A tyrosine on one of the target's strands offers a binder both an aromatic face and a hydroxyl, with a histidine and several leucines nearby. The target is a membrane-bound inhibitor of c-type lysozyme from Alphaproteobacteria, and the binder is a 64-residue minibinder that contacts it through two helices.

Target sequence: MKISRTILLASLCTSLLACRPATEEDRKALVGLWTPDDGSRHTIEFKDNGVFDLVYDAGPPRTVLRVKWSLSTKGEVDIRQDDGSHYKTCRYSIDDGKLTIDDGSGAECLRSATTPTTLMPRTFTKSP

Starting binder: SLKQIKKDFKEFQSFFALKFDILLSSEGANSPKVLKKIREALKEYQENSKIFKKRIKEAEKEEQ

Co-folded model of the target and the binder:
Amino acid sequence: MKISRTILLASLCTSLLACRPATEEDRKALVGLWTPDDGSRHTIEFKDNGVFDLVYDAGPPRTVLRVKWSLSTKGEVDIRQDDGSHYKTCRYSIDDGKLTIDDGSGAECLRSATTPTTLMPRTFTKSP
Amino acid sequence: SLKQIKKDFKEFQSFFALKFDILLSSEGANSPKVLKKIREALKEYQENSKIFKKRIKEAEKEEQ
């Protein structure tokens, strides 16, 4: 039985590689241009260089909110300003090419603190 | 359509509310660099709001 516990601990130690640190594969899955499922004018792009663009385009007007992103933990994306200050950590999941982002309670992650709105999309499909 | 233009304008306004919230939450919010970004965003908001208001007025005329 001690060998069995050692094998179990070795399995848990292998799971330390999956102790929710994000891998490069996790990062690459998030990298790209994502189109909202609800037809809103907001698209988002996670660039491989750590830039995050939130784009509004009603063609015209078109405007971009450019910030930074990083991924330390699988399922939690950190949104940061250019000066390095933390803005928000969003919970996300990718399933069958669909990205869902929320604040951890099912509500919109990226919204104004002073203006409640339901116009920011939470569900996206990756653009080719 | 008038309905779609109004929806687009609401989304535009919500987007800029988020943009201002992010800029104002910066640790350097009173720095010259951040203040310049705030002034530029305000100008952009005002100019593009005029575009939407014109579109709404034109669409109302066409539907009337």

All structures and binding effects here are computed, not measured. Each candidate mutates the running best, initially the starting binder.

## Proline at 22

How does mutating Ile22 to Pro affect binding?

Prediction: The candidate binds more weakly. In the binder's first helix, Ile22 rests against the target's Leu65, Val67, Gln81 and Tyr87. Proline keeps only Gln81 and Tyr87, and binder Ser25 and Ser26 lose hydrogen bonds. Proline's tendency to distort helices is a likely cause.

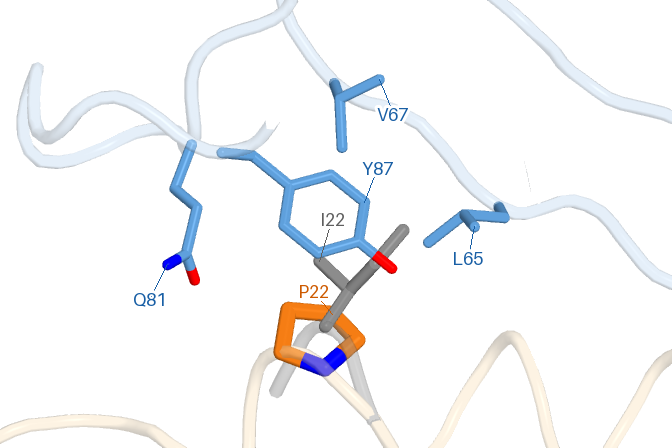
Ile22 to Pro beside target Leu65, Val67, Gln81 and Tyr87, with the old side chain gray, the new one orange and target residues blue. Each close-up shows one of several predicted models, with close polar atoms joined by dashes; the text goes by what most predictions agree on, which may be fewer bonds.

## Histidine at 15

Is Phe15 to His a downgrade?

Prediction: No, an upgrade. This first-helix position sits among the target's His42, Leu54, Tyr56, Thr63 and Leu65. Histidine keeps those contacts, gives up Val55 and Val64, and hydrogen-bonds to His42, while binder Glu11 gains a bond to target Ser40. A polar ring seems to suit this partly polar pocket. His15 joins the running best.

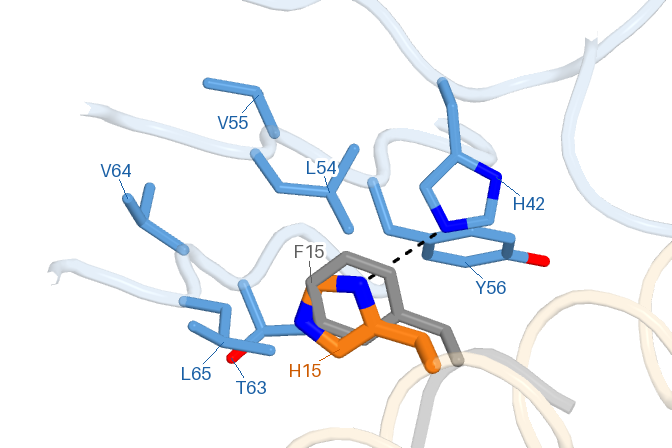
Phe15 to His among target His42, Leu54, Tyr56, Thr63 and Leu65.

## Aspartate at 11

Does Glu11 to Asp make a weaker or stronger partner?

Prediction: Weaker, it appears. One turn before His15, Glu11 hydrogen-bonds to target Ser40 and the backbone of Arg41. Aspartate has the same charge but makes neither bond, probably because it is too short.

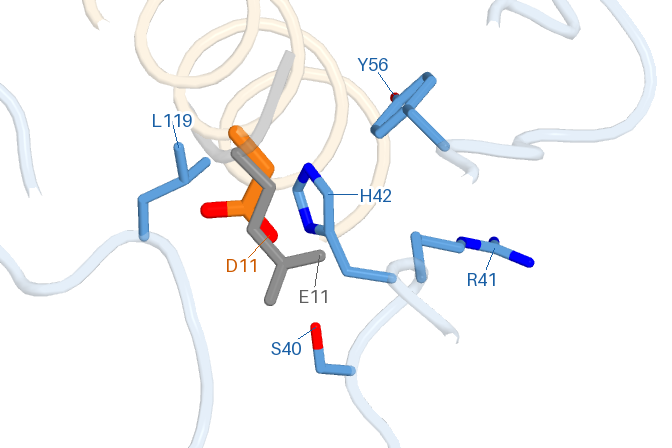
Glu11 to Asp near target Ser40, Arg41, His42 and Tyr56.

## Asparagine at 17

What does Ala17 to Asn do to affinity?

Prediction: Affinity holds steady. Both side chains only graze target Ser112 and Thr115, so the added amide finds little to do. Ala17 stays.

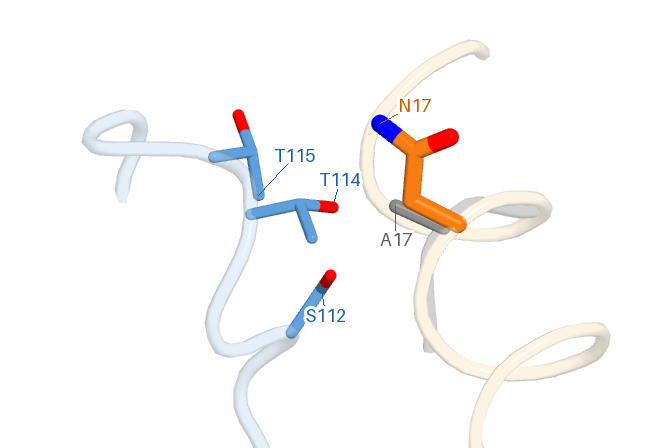
Ala17 to Asn near target Ser112 and Thr115.

## Arginine at 10

How does the Lys10 to Arg candidate bind?

Prediction: Much as the running best does. Either long, positive side chain merely brushes target Leu119. Binder Glu11 picks up contact with that leucine to no evident benefit, and Lys10 stays.

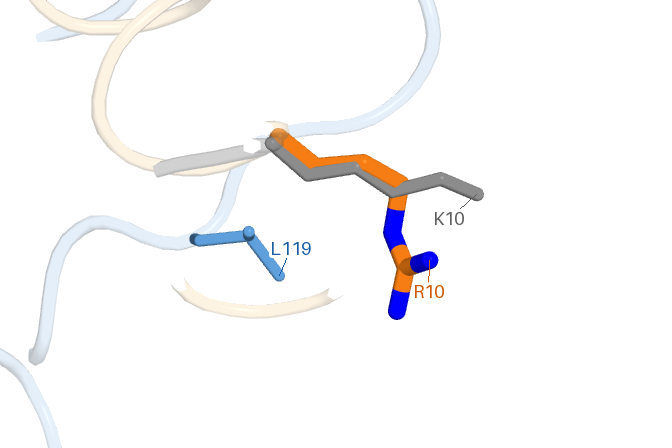
Lys10 to Arg beside target Leu119.

## Positions 12 and 25

Should Phe12 to His with Ser25 to Arg count as a downgrade?

Prediction: Yes, a large one. Phe12 lies against target Tyr56 and Pro61, whereas histidine only skims Tyr56 and Thr63. At the first helix's end, Arg25 trades serine's hydrogen bond to target Gln81 for contact with Tyr87. Losing hydrophobic cover on Tyr56 may matter, but either mutation could be responsible.

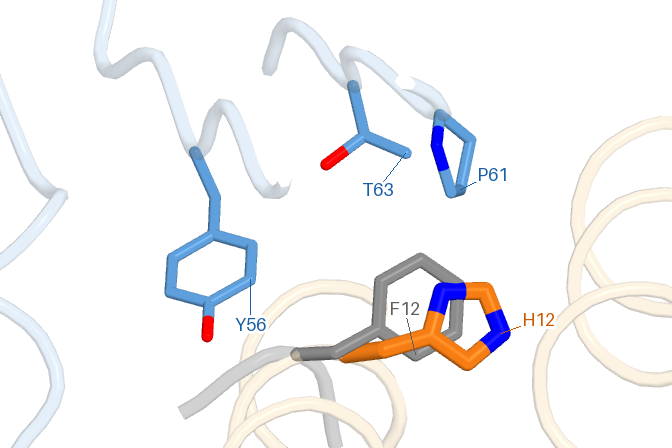
Phe12 to His near target Tyr56, Pro61 and Thr63.

## Aspartate at 48

Is the binder weaker or stronger with Asn48 to Asp?

Prediction: Apparently neither. This second-helix position touches target Pro61 with either side chain, and the similar shapes may matter more than the charge. Asn48 stays.

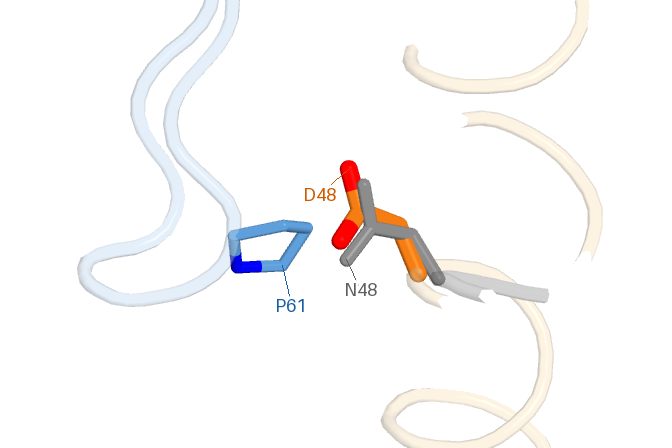
Asn48 to Asp beside target Pro61.

## Positions 12 and 18

How does affinity respond to Phe12 to Glu with Leu18 to Asn?

Prediction: It falls sharply. Glu12 hydrogen-bonds to target Thr63 but abandons Tyr56 and Pro61. Leu18 nestles among target Leu65, Tyr87, Leu110 and Arg111, which asparagine hardly reaches. Both mutations put polar groups against largely hydrophobic surfaces, a plausible cost that cannot be divided between them.

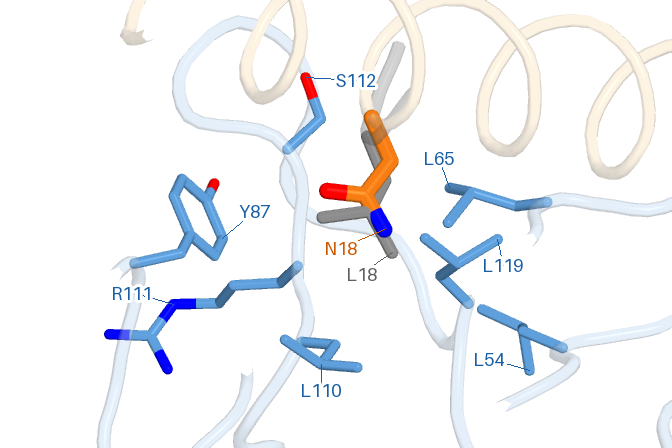
Leu18 to Asn among target Leu65, Tyr87, Leu110 and Arg111.

## Positions 14 and 16

How does the binder fare with Ser14 to Asp and Phe16 to Met?

Prediction: It binds about as well as the running best. Ser14 contacts target Leu119, while Asp14 only brushes Thr115, and Met16 loosens phenylalanine's contact with target Thr63. A new salt bridge from binder Glu11 to target Arg122 may offset these losses. Neither mutation is kept here.

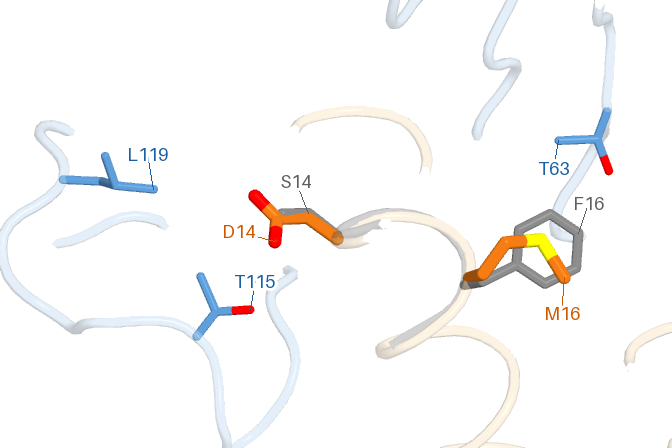
Ser14 to Asp and Phe16 to Met near target Thr63, Thr115 and Leu119.

## Positions 15 and 22

Is His15 to Tyr with Ile22 to Phe a step down?

Prediction: Yes, a downgrade. Tyr15 hydrogen-bonds to the target's strand backbone but loses the bond to His42. Phe22 keeps isoleucine's neighbours and adds target Arg80 and Gln81. Between them, binder Leu18 loses target Leu65 and Tyr87, suggesting that one or both larger rings disturb the helix's fit.

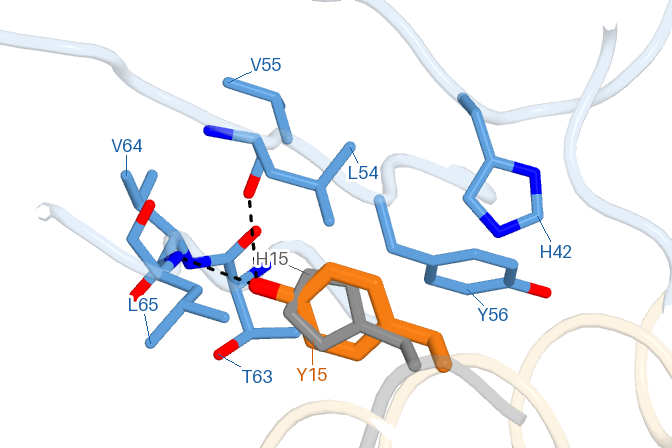
His15 to Tyr among target His42, Leu54, Tyr56, Thr63, Val64 and Leu65.

## Positions 17 and 21

Do Ala17 to Asn and Asp21 to Ala weaken or strengthen the partnership?

Prediction: Neither, it seems. Asn17 now hydrogen-bonds to target Thr115, while Ala21 loses aspartate's bond to target Tyr87 but still touches Ser112. The bonds may cancel, or both may be worth little. The running best is unchanged.

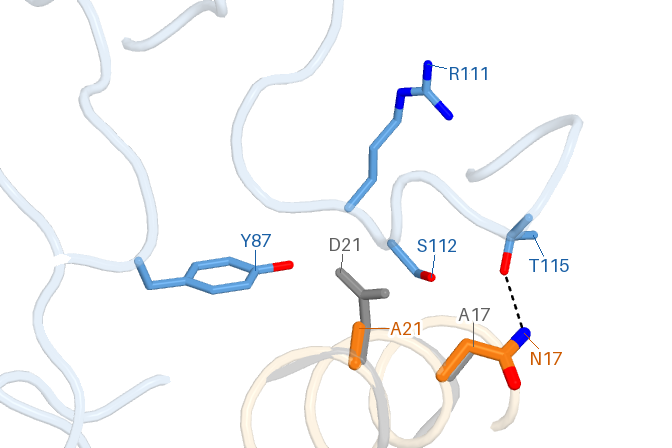
Asp21 to Ala and Ala17 to Asn near target Tyr87, Ser112 and Thr115.

## Threonine at 15

What happens to affinity with His15 to Thr?

Prediction: It drops steeply. Threonine touches only target Thr63, leaving His42, Leu54, Tyr56 and Leu65 behind, and binder Glu11 loses its bond to target Ser40. Polarity alone seems insufficient without the bulk to fill this pocket.

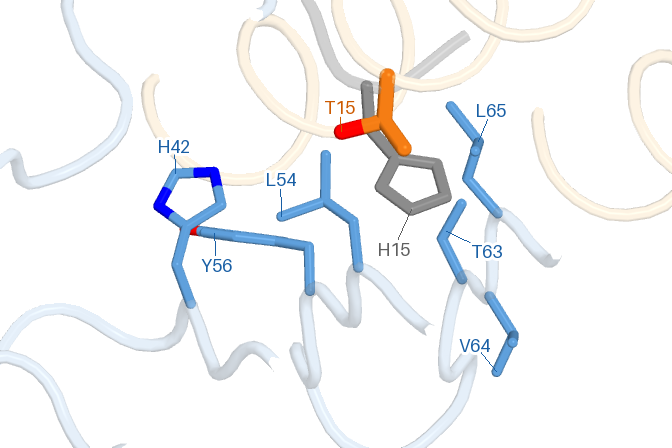
His15 to Thr among target His42, Leu54, Tyr56, Thr63 and Leu65.

## Positions 12 and 55

How does Phe12 to Trp with Arg55 to Lys compare with the running best?

Prediction: It binds far more weakly. Trp12 keeps target Tyr56 but loses Pro61. On the second helix, Lys55 preserves arginine's hydrogen bond to the backbone of target Pro60 and adds one to Ala58. Tryptophan may be too bulky, though it is not tested alone and these contacts hardly explain so large a drop.

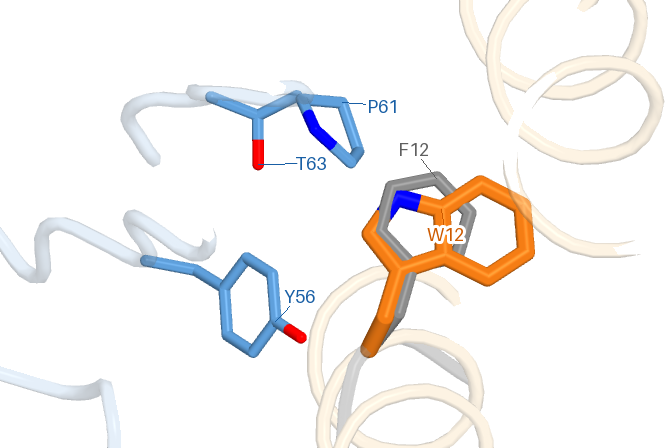
Phe12 to Trp near target Tyr56, Pro61 and Thr63.

## Positions 14 and 15

Is Ser14 to Trp with His15 to Leu a downgrade?

Prediction: Yes, it is. Trp14 extends serine's contact with target Leu119 to Leu54, Thr117 and Met120. Leu15 retains target Leu54, Thr63 and Leu65 but loses Tyr56 and His42, and cannot hydrogen-bond through its side chain. That loss may outweigh the added contact, though tryptophan could itself be harmful.

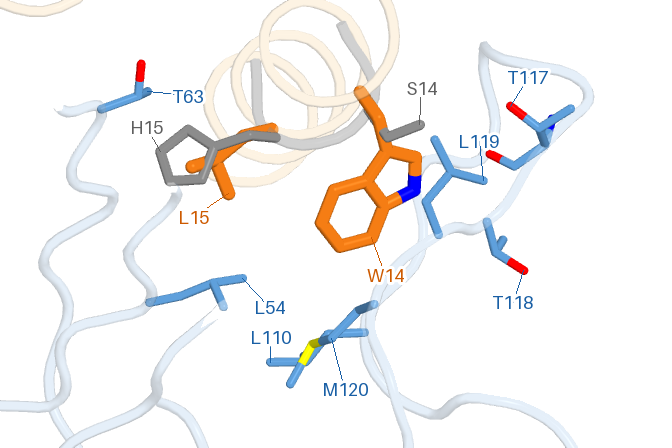
His15 to Leu and Ser14 to Trp near target Leu54, Thr63, Thr117, Leu119 and Met120.

## Positions 12 and 21

Does Phe12 to Met with Asp21 to Leu give a weaker or stronger partner?

Prediction: Apparently neither, so neither mutation is kept. Met12 holds target Tyr56 and releases Pro61, as tryptophan does, so losing Pro61 is unlikely to explain the earlier drops by itself. A flexible, moderately sized hydrophobe may suffice. Leu21 keeps target Ser112 and drops the hydrogen bond to Tyr87, which again looks dispensable.

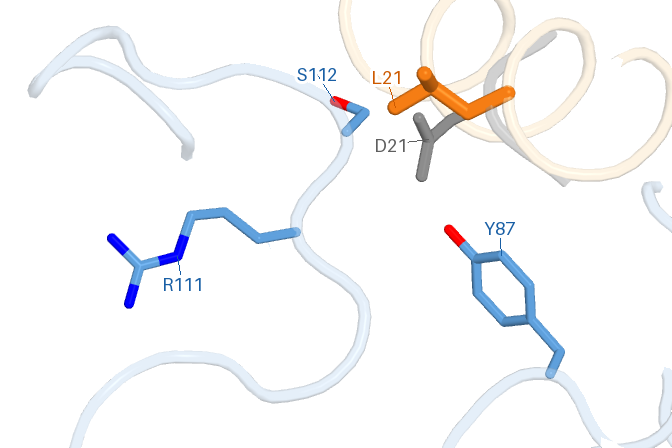
Asp21 to Leu near target Tyr87, Arg111 and Ser112.

## Positions 14 and 52

How does affinity change with Ser14 to Asp and Phe52 to Leu?

Prediction: It rises, and both mutations join the running best. Where serine simply touches target Leu119, Asp14 hydrogen-bonds to Thr118 and the Leu119 backbone and contacts Met120. Binder Lys7 and Lys10 engage this loop too. On the second helix, Leu52 keeps target Pro61 but leaves Tyr56. The loop bonds are a plausible source of the gain, yet Asp14 makes none when paired with Met16, so it cannot take sole credit.

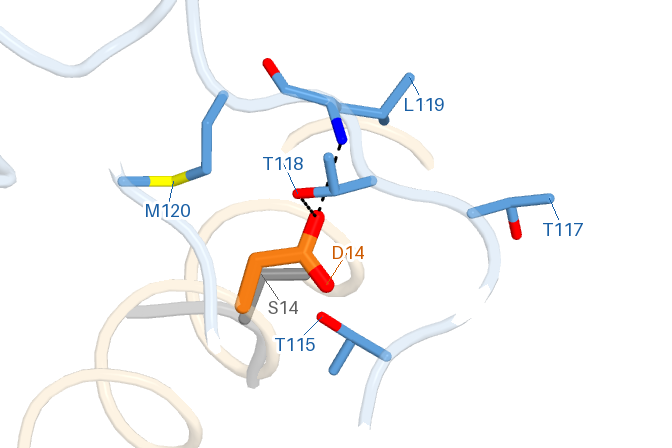
Ser14 to Asp beside target Thr117, Thr118, Leu119 and Met120.

## Valine at 22

How does the Ile22 to Val candidate bind?

Prediction: About as well as the running best, so Ile22 stays. Valine keeps target Tyr87 but loses Leu65 and Val67. Proline loses those too, which suggests that its penalty comes mainly from disturbing the helix.

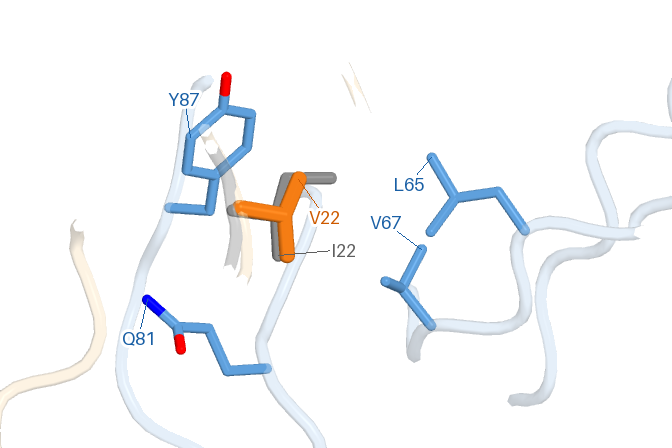
Ile22 to Val near target Leu65, Val67, Gln81 and Tyr87.

## What this target wants

The overall best carries Ser14 to Asp, Phe15 to His and Phe52 to Leu. It is predicted to bind far better than the starting binder, with a confidently modelled interface.

Final binder: SLKQIKKDFKEFQDHFALKFDILLSSEGANSPKVLKKIREALKEYQENSKILKKRIKEAEKEEQ

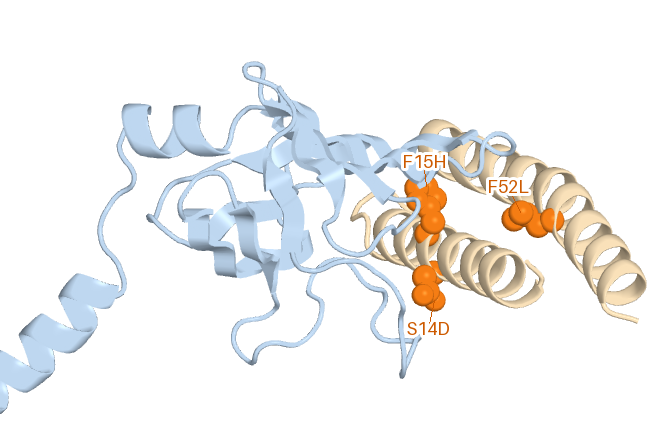
The final complex, with the target pale blue, the binder pale orange and side chains that differ from the start as orange spheres.

The predictions favor an interface carried by the binder's first helix. Position 15 does best with histidine, which fills the pocket and hydrogen-bonds to target His42. Position 11 needs glutamate's reach toward target Ser40 and Arg41. With less certainty, since the mutations come in pairs, position 12 prefers phenylalanine or methionine against target Tyr56, and position 18 a hydrophobe such as leucine against target Leu65 and Tyr87. Asp14, bonded to the target's Thr118 loop, is favored together with Leu52.

Binder positions 10, 17, 21 and 48 tolerate the substitutions tried, and 22 accepts isoleucine or valine. The predictions argue against proline at 22, a shorter side chain at 11 and a small one at 15, and more tentatively against polar residues at 12 or 18 and tryptophan at 12.